Target, the bacterial pyrroloquinoline quinone biosynthesis peptide chaperone PqqD: MTDKTTLKRPILSPHVRYRWDSLRRQHQLIFPEGMLILNPPSAAILTRCDGRPLDALMEDLVTEFPSAKPHDDVRDFLEEMTRRGFVHEADPDD

Starting design, a 65-residue minibinder: QKSLREQYYEAVQEILNDGNLSKSEKKAKIIEVADEYAEKLLQQPDEDFKVRFVNFLGFLKFLLQ

Predicted structure:
Amino acid sequence: MTDKTTLKRPILSPHVRYRWDSLRRQHQLIFPEGMLILNPPSAAILTRCDGRPLDALMEDLVTEFPSAKPHDDVRDFLEEMTRRGFVHEADPDD
Amino acid sequence: QKSLREQYYEAVQEILNDGNLSKSEKKAKIIEVADEYAEKLLQQPDEDFKVRFVNFLGFLKFLLQ
């Protein structure tokens, strides 16, 4: 209950990559087990999972989407991505 | 033969472990491997690999307005 794990510097896990498929106009997340076709909000979050501080990720989203209030939704999404193994805490050397 | 998942995993792992490549060379090679893998996945029937759509609605409704 008191032990909460919140990522400080979210980063895509090893062998997980984002790509934009210009032919199909798709945001894609690829990994050894397959592919996820991402909707725009998921892509916006995951392209910012490069080891930057979570606060910087949030600020960038608010700057690009000024009507959005992303904080709770981003935390919920990143928790799910962590549970599924797509996102983890960046190492100090990342 | 090796599955697509094994081929992708091993190709990326080999690049990451290649001491003769700079960071930028590793990145460029991994992009090429990832692009080829994505095309192969998209050419297969759905039952042979796991193409999924992300169903994330919270933040989405603000973007779609």
């Amino acid at each position: 209950m008191t032990d909460k794990t919140t990522l400080k510097r979210p980063i895509l896990s090893p062998h997980v990559r984002y790509r934009w498929d210009s032919l199909r106009r798709q945001h894609q997340l690829i990994f050894p087990e397959g592919m996820l076709i991402l909707n725009p909000p998921s892509a916006a979050i995951l392209t910012r999972c490069d080891g930057r501080p979570l606060d910087a990720l949030m600020e960038d989203l608010v700057t690009e989407f000024p009507s959005a209030k992303p904080h709770d939704d981003v935390r919920d999404f990143l928790e799910e991505m962590t549970r599924r193994g797509f996102v983890h805490e960046a190492d100090p050397d990342d | 033969q090796k599955s697509l998942r094994e081929q992708y995993y091993e190709a990326v792992q080999e690049i990451l472990n290649d001491g003769n490549l700079s960071k930028s060379e590793k990145k460029a090679k991994i992009i090429e491997v990832a692009d080829e893998y994505a095309e192969k996945l998209l050419q297969q029937p759905d039952e042979d690999f796991k193409v999924r759509f992300v169903n994330f609605l919270g933040f989405l409704k603000f973007l779609l307005q």

All structures and binding outcomes here are computer predictions, not measurements. The starting binder's first two helices lie against target His15, Arg17, Arg19, Arg24 and the hairpin around Pro32. Its short strand pairs with target Met35 to Ile37, and its tail reaches the helical face around Pro41, Asp73 and Phe77. Substitutions are always in the binder, and the residues they contact are the target's.

Arg52 to Tyr and Phe59 to Leu come first. Arg52 makes backbone hydrogen bonds with target Met35 and Ile37, while Phe59 rests on Pro41, Ala68, Pro70 and Asp73. The variant shows reduced predicted binding. It has no reliable docked structure, and either substitution could be responsible.

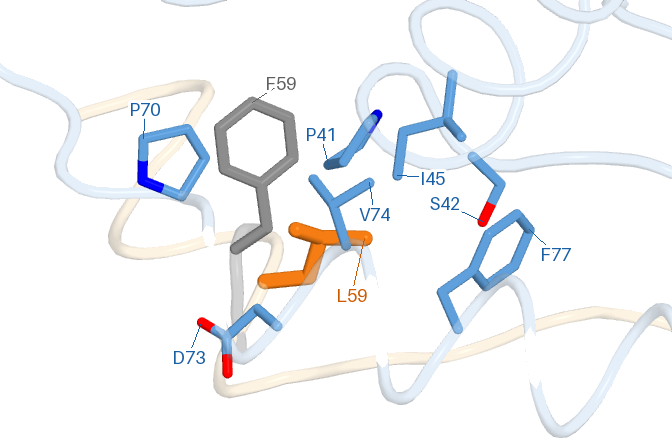
Phe59 to Leu near target Pro41, Pro70 and Asp73, with the old side chain gray, the new one orange and target residues blue. Dashes in these pictures mark polar contacts in a single prediction; the text follows the consensus of the predictions, so the two can differ.

Leu42 to Arg replaces a helix residue lying against target Arg24 and Met35. Applied to the starting design, it is predicted to disfavor binding. No dependable complex emerges, perhaps because a positive charge beside Arg24 replaces nonpolar packing.

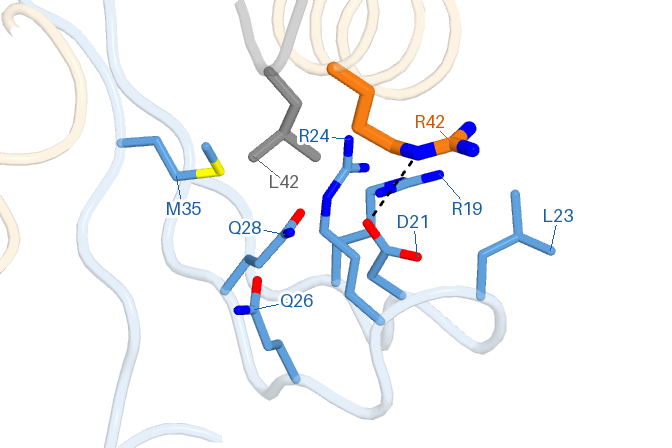
Leu42 to Arg near target Arg24, Gln26 and Met35.

Tyr9 to Val comes with Val54 to Gln. Tyr9 touches target His15, and Val54 contacts Leu36 and Leu38 while pairing with the Ile37 backbone. The modelled interface is about as good as the running best's, which stays. Val9 reaches His15 and Pro32, but Gln54 finds no lasting partner and nearby binder residues lose contacts, apparently at little net cost.

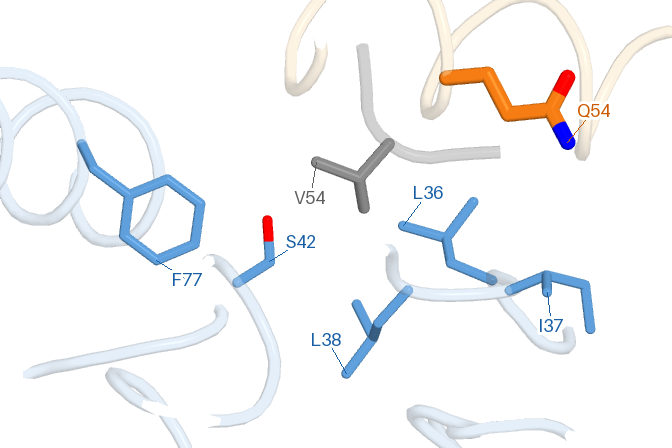
Val54 to Gln near target Leu36, Ile37 and Leu38.

Gln13 to Asp and Leu42 to Tyr alter a hydrogen bond to target His15 and the packing on Arg24 and Met35. The predicted advantage goes to the variant, which becomes the running best. Asp13 only grazes His15, while Tyr42 keeps the packing and hydrogen-bonds to Gln26. A ring with a polar tip plausibly suits this mixed surface, though its effect is not isolated.

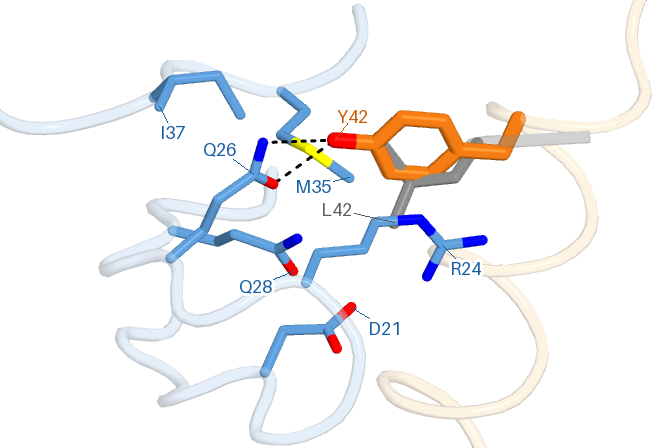
Leu42 to Tyr near target Arg24, Gln26 and Met35.

Leu16 to Glu is paired with Phe59 to Trp. Leu16 brushes target His15, and Phe59 now lies against Ile45, Phe65, Pro70 and Asp73. Afterward, the predicted affinity is lower. Glu16 makes no consistent contact, and Trp59 touches just Asp73 and Phe77, suggesting that the larger ring fits the old site poorly.

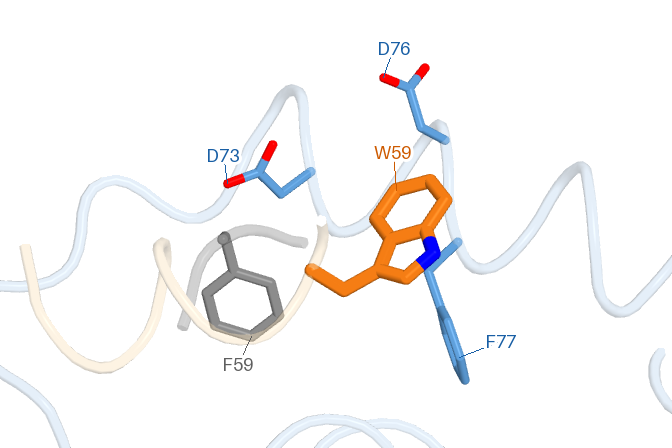
Phe59 to Trp near target Asp73 and Phe77.

Tyr9 to Asp and Asn55 to Asp change a residue resting on target His15 and Pro32 and one skimming Asn39. This variant shows weaker computed binding. Its placement is uncertain. Since valine was tolerated at position 9, that site may need nonpolar surface, but Asp55 could also be the cause.

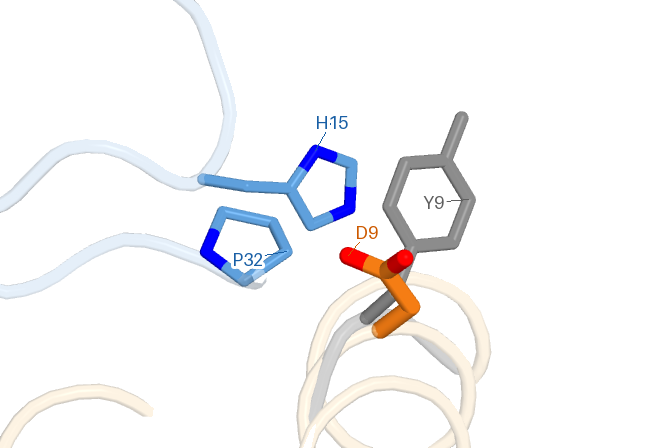
Tyr9 to Asp near target His15 and Pro32.

Ala38 to Tyr, Tyr42 to Lys and Arg52 to Glu change residues contacting target Arg19, the Arg24 patch and the paired strand, respectively. Together they are predicted to disfavor binding strongly. The complex is unresolved, so crowding at position 38 and unsuitable charges at the others remain guesses.

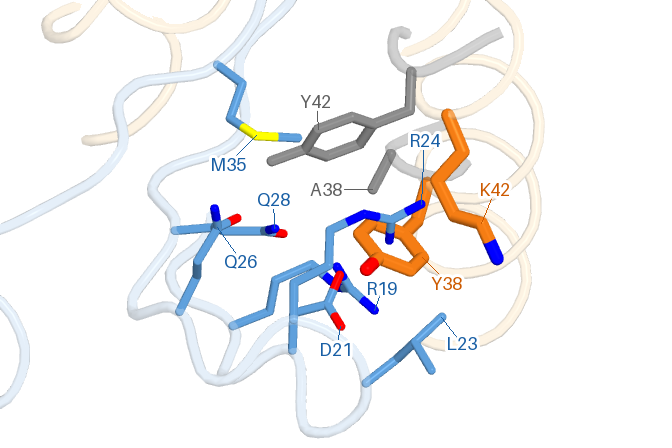
Ala38 to Tyr and Tyr42 to Lys near target Arg19, Arg24 and Met35.

Asp13 to Gln, Ala34 to Met and Arg52 to Pro replace light contacts with target His15 and Arg19, and a strand-pairing residue. The modelled interface is far worse than the running best's, with no settled placement. Proline lacks the backbone NH used in strand pairing, making it a likely but unproven cause.

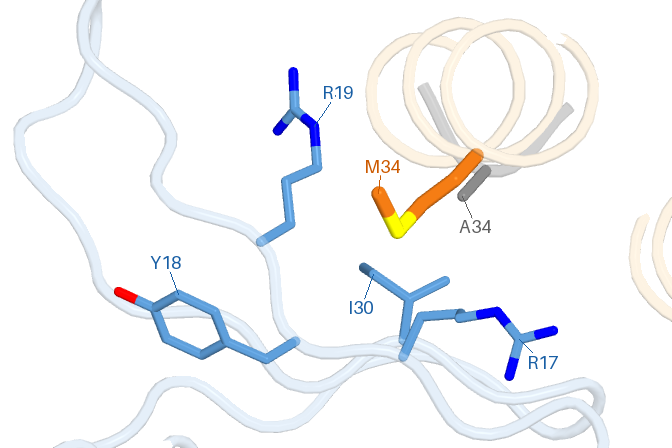
Ala34 to Met near target Arg17 and Arg19.

Phe56 to Glu and Leu63 to Phe both lie in the tail. Phe56 contacts target Asn39, Pro41, Ile45, Asp73 and Phe77, and Leu63 touches Phe65. The prediction favors the variant, and both substitutions carry forward. Glu56 has no stable partner, Phe63 meets Pro41, and binder Asp13 gains a hydrogen bond to His15. These contacts do not readily explain the gain.

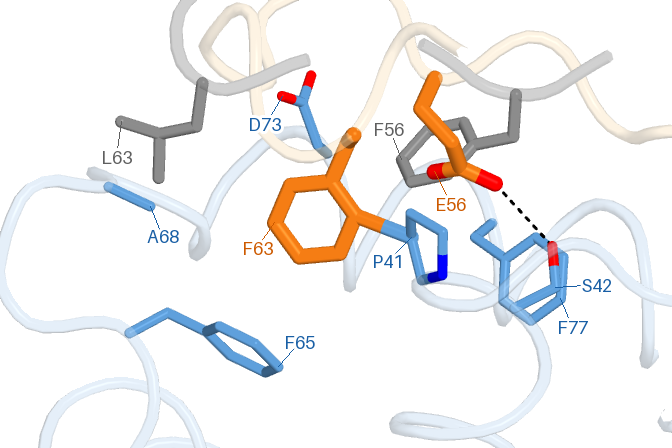
Leu63 to Phe and Phe56 to Glu, with target Pro41, Phe65, Asp73 and Phe77.

Lys23 to Arg accompanies Arg52 to His. Lys23 has no regular partner, and Arg52 now sits near the like charge of target Arg84. Predicted affinity falls. Arg23 stays unengaged and His52 only skims Met35 to Ile37, although binder Phe62 gains Ala68 and Pro70. Removing the apparent repulsion is not enough, possibly because histidine supports the strand poorly.

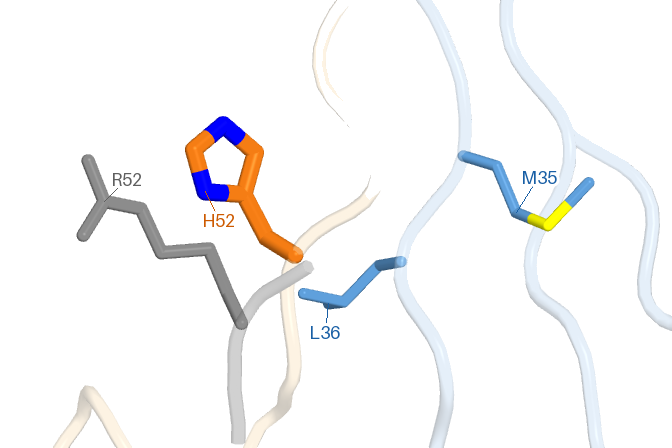
Arg52 to His near target Met35 and Leu36.

Asp35 to Trp and Tyr42 to Glu replace the salt-bridge partner of target Arg19 and the ring on Arg24 and Met35. The variant shows greatly reduced predicted binding and no reliable docking. The lost salt bridge may matter, and with Arg, Lys and Glu all appearing in poorer variants, position 42 seems to prefer an uncharged side chain.

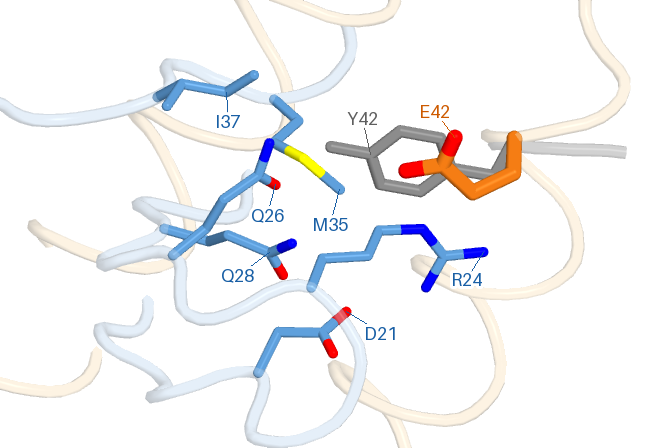
Tyr42 to Glu near target Asp21, Arg24 and Met35.

Lys61 to Pro changes a tail residue with no persistent target contact. It is predicted to favor binding and joins the running best. Pro61 settles against target Pro41, Ser42, Ile45, Asp73 and Phe77, much of the surface that binder Phe56 once covered. Binder Phe62 gains a backbone hydrogen bond to Asp73, and Leu64 reaches Pro40. The compact, rigid ring probably both fills this patch and organizes the tail.

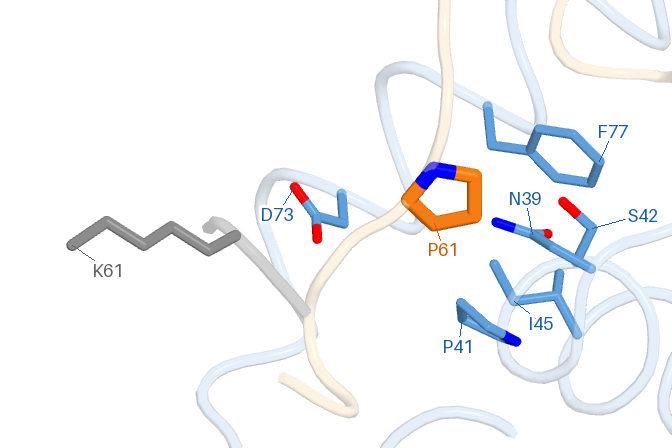
Lys61 to Pro near target Pro41, Ile45, Asp73 and Phe77.

Lys50 to Tyr alters a residue whose backbone pairs with target Met35. The computed interface is much poorer than the running best's. Tyr50 keeps that bond and adds packing on Glu33 and Gly34, so the contacts leave the drop unexplained. Losing a positive charge near Glu33 is one possibility.

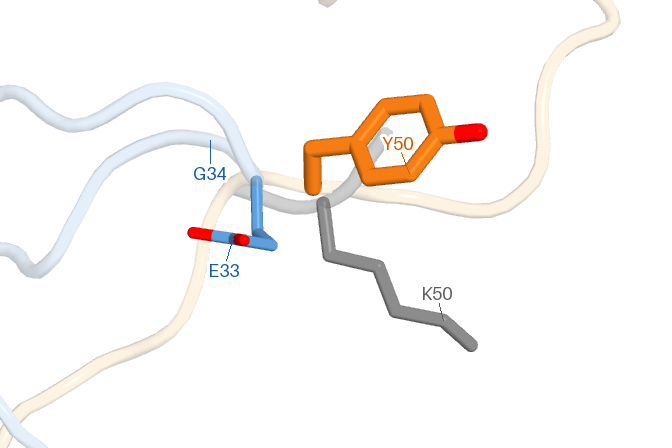
Lys50 to Tyr near target Glu33 and Gly34.

Ile30 to Phe, Phe53 to Met and Leu57 to Ile change the binder's packing on target Arg17, on Ile37, and on Leu36 and Arg84, respectively. The predicted advantage stays with the running best. All those contacts survive and Phe30 adds His15, leaving no evident cause.

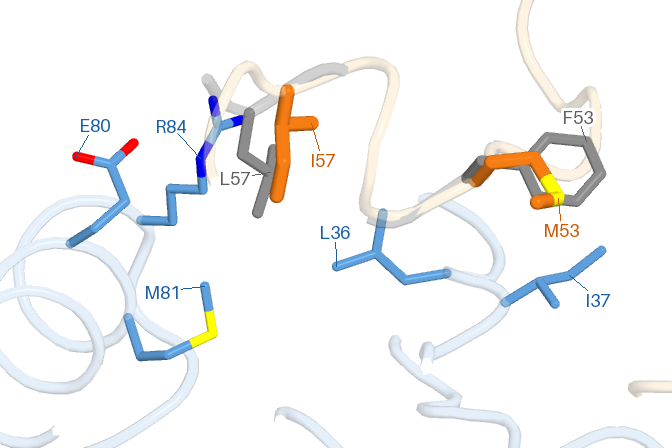
Leu57 to Ile and Phe53 to Met near target Leu36, Ile37 and Arg84.

Tyr8 to Asn, Lys50 to Tyr and Phe63 to Arg come together. Tyr8 hydrogen-bonds to the target His15 backbone and covers Ile30 to Pro32, Lys50 pairs with Met35, and Phe63 now nestles among Pro41, Ile45, Leu61, Phe65, Ala68 and Pro70. Predicted affinity is far lower, and the docking is uncertain. Losing two well-packed rings may hurt, but Tyr50 alone already caused a large drop.

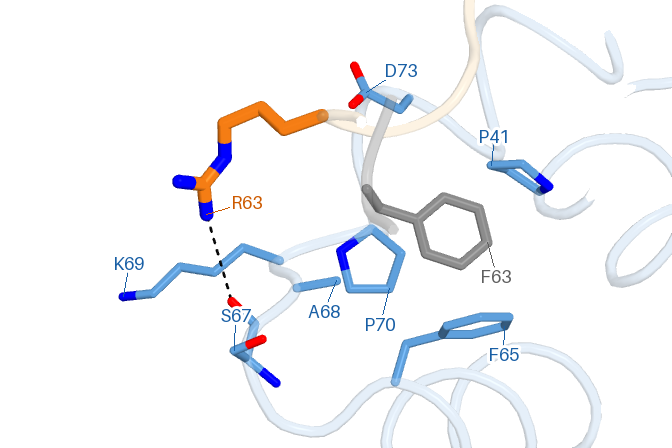
Phe63 to Arg near target Pro41, Phe65 and Pro70.

Ile31 to Asp is combined with Tyr37 to Phe. Ile31 has no fixed partner, while Tyr37 covers target Ile30 to Pro32 and hydrogen-bonds to the hairpin backbone. The variant shows improved predicted binding and becomes the running best. Asp31 forms a salt bridge with Arg17, and Phe37 stays on Ile30 and Pro32 without the hydrogen bonds. The new charge pair may drive the gain, and the hydroxyl appears dispensable.

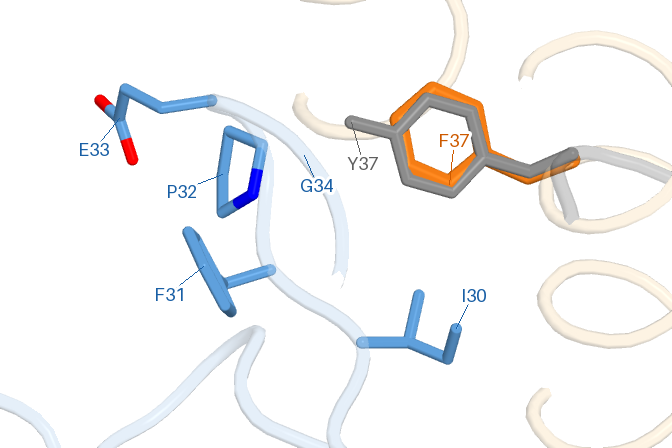
Tyr37 to Phe near target Ile30, Phe31 and Pro32.

Phe63 to Tyr and Leu64 to Met change the ring in the target's Ile45 and Leu61 pocket and its neighbor on Pro40, Pro41 and Phe65. The pair is predicted to be roughly binding-neutral and is not kept. Tyr63 merely grazes Ala68, Met64 retains only Pro41, and binder Phe59 leaves Glu80. The tie despite these losses suggests that the tail's exact packing is not essential.

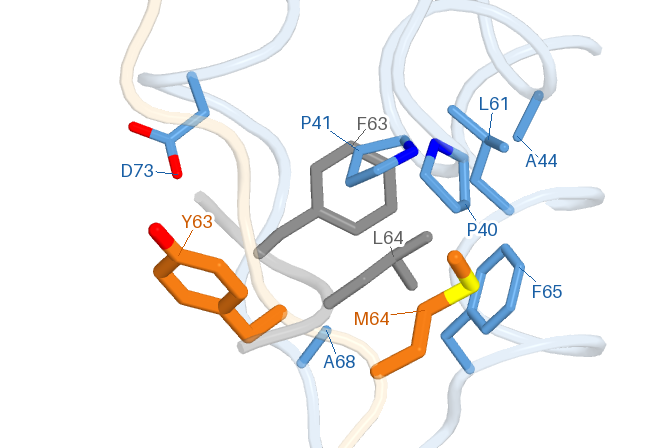
Phe63 to Tyr and Leu64 to Met near target Pro41, Leu61 and Phe65.

Val51 to Ile, Val54 to Gln and Phe59 to Leu follow. Val51 contacts target Met35 and Ile37, Val54 lies along Leu36 to Asn39, and Phe59 rests on Glu80. The modelled interface is better than the running best's, and all three are kept. Ile51 stays on Ile37, Gln54 preserves the pairing and adds hydrogen bonds to Ser42 and the Asn39 backbone, and Leu59 spreads over Glu80, Met81 and Arg84. Gln54 and Leu59 brought no gain in earlier combinations, so their value may depend on the rearranged tail or on their partner substitutions.

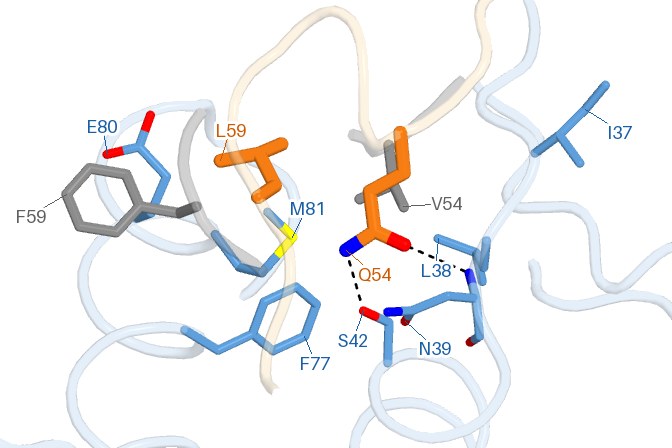
Val54 to Gln and Phe59 to Leu near target Asn39, Ser42, Glu80 and Met81.

This last variant is the best overall, predicted to bind far better than the start, with a confidently modelled interface: QKSLREQYYEAVDEILNDGNLSKSEKKAKIDEVADEFAEKLYQQPDEDFKIRFQNELGLLPFFLQ

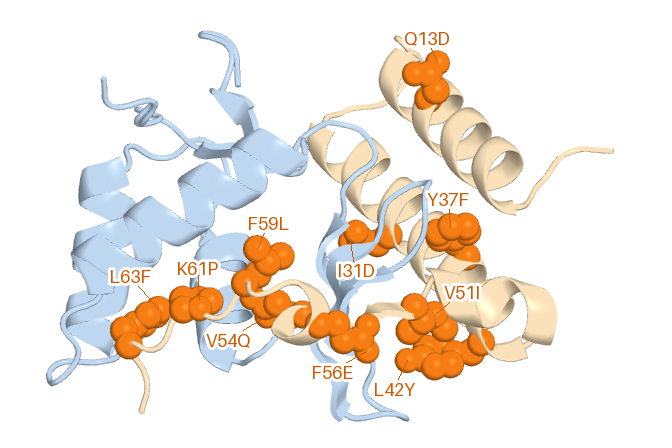
The final complex, with the target pale blue, the binder pale orange and side chains that differ from the start as orange spheres.

The predictions favor a binder whose backbone at positions 50, 52 and 54 pairs with target Met35 and Ile37, with Gln54 reaching Ser42. On the helices, they favor rings at binder positions 8 and 37 against the Pro32 hairpin, acids at 31 and 35 facing target Arg17 and Arg19, and tyrosine at 42 over Met35. In the tail, the clearest single gain is binder Pro61 against target Ile45 and Phe77, supported by hydrophobic side chains at 59, 63 and 64. They disfavor tyrosine at 50 and charge at 42, and every variant replacing Arg52 fares worse, though none does so in isolation. Added contacts alone do not ensure better predicted binding.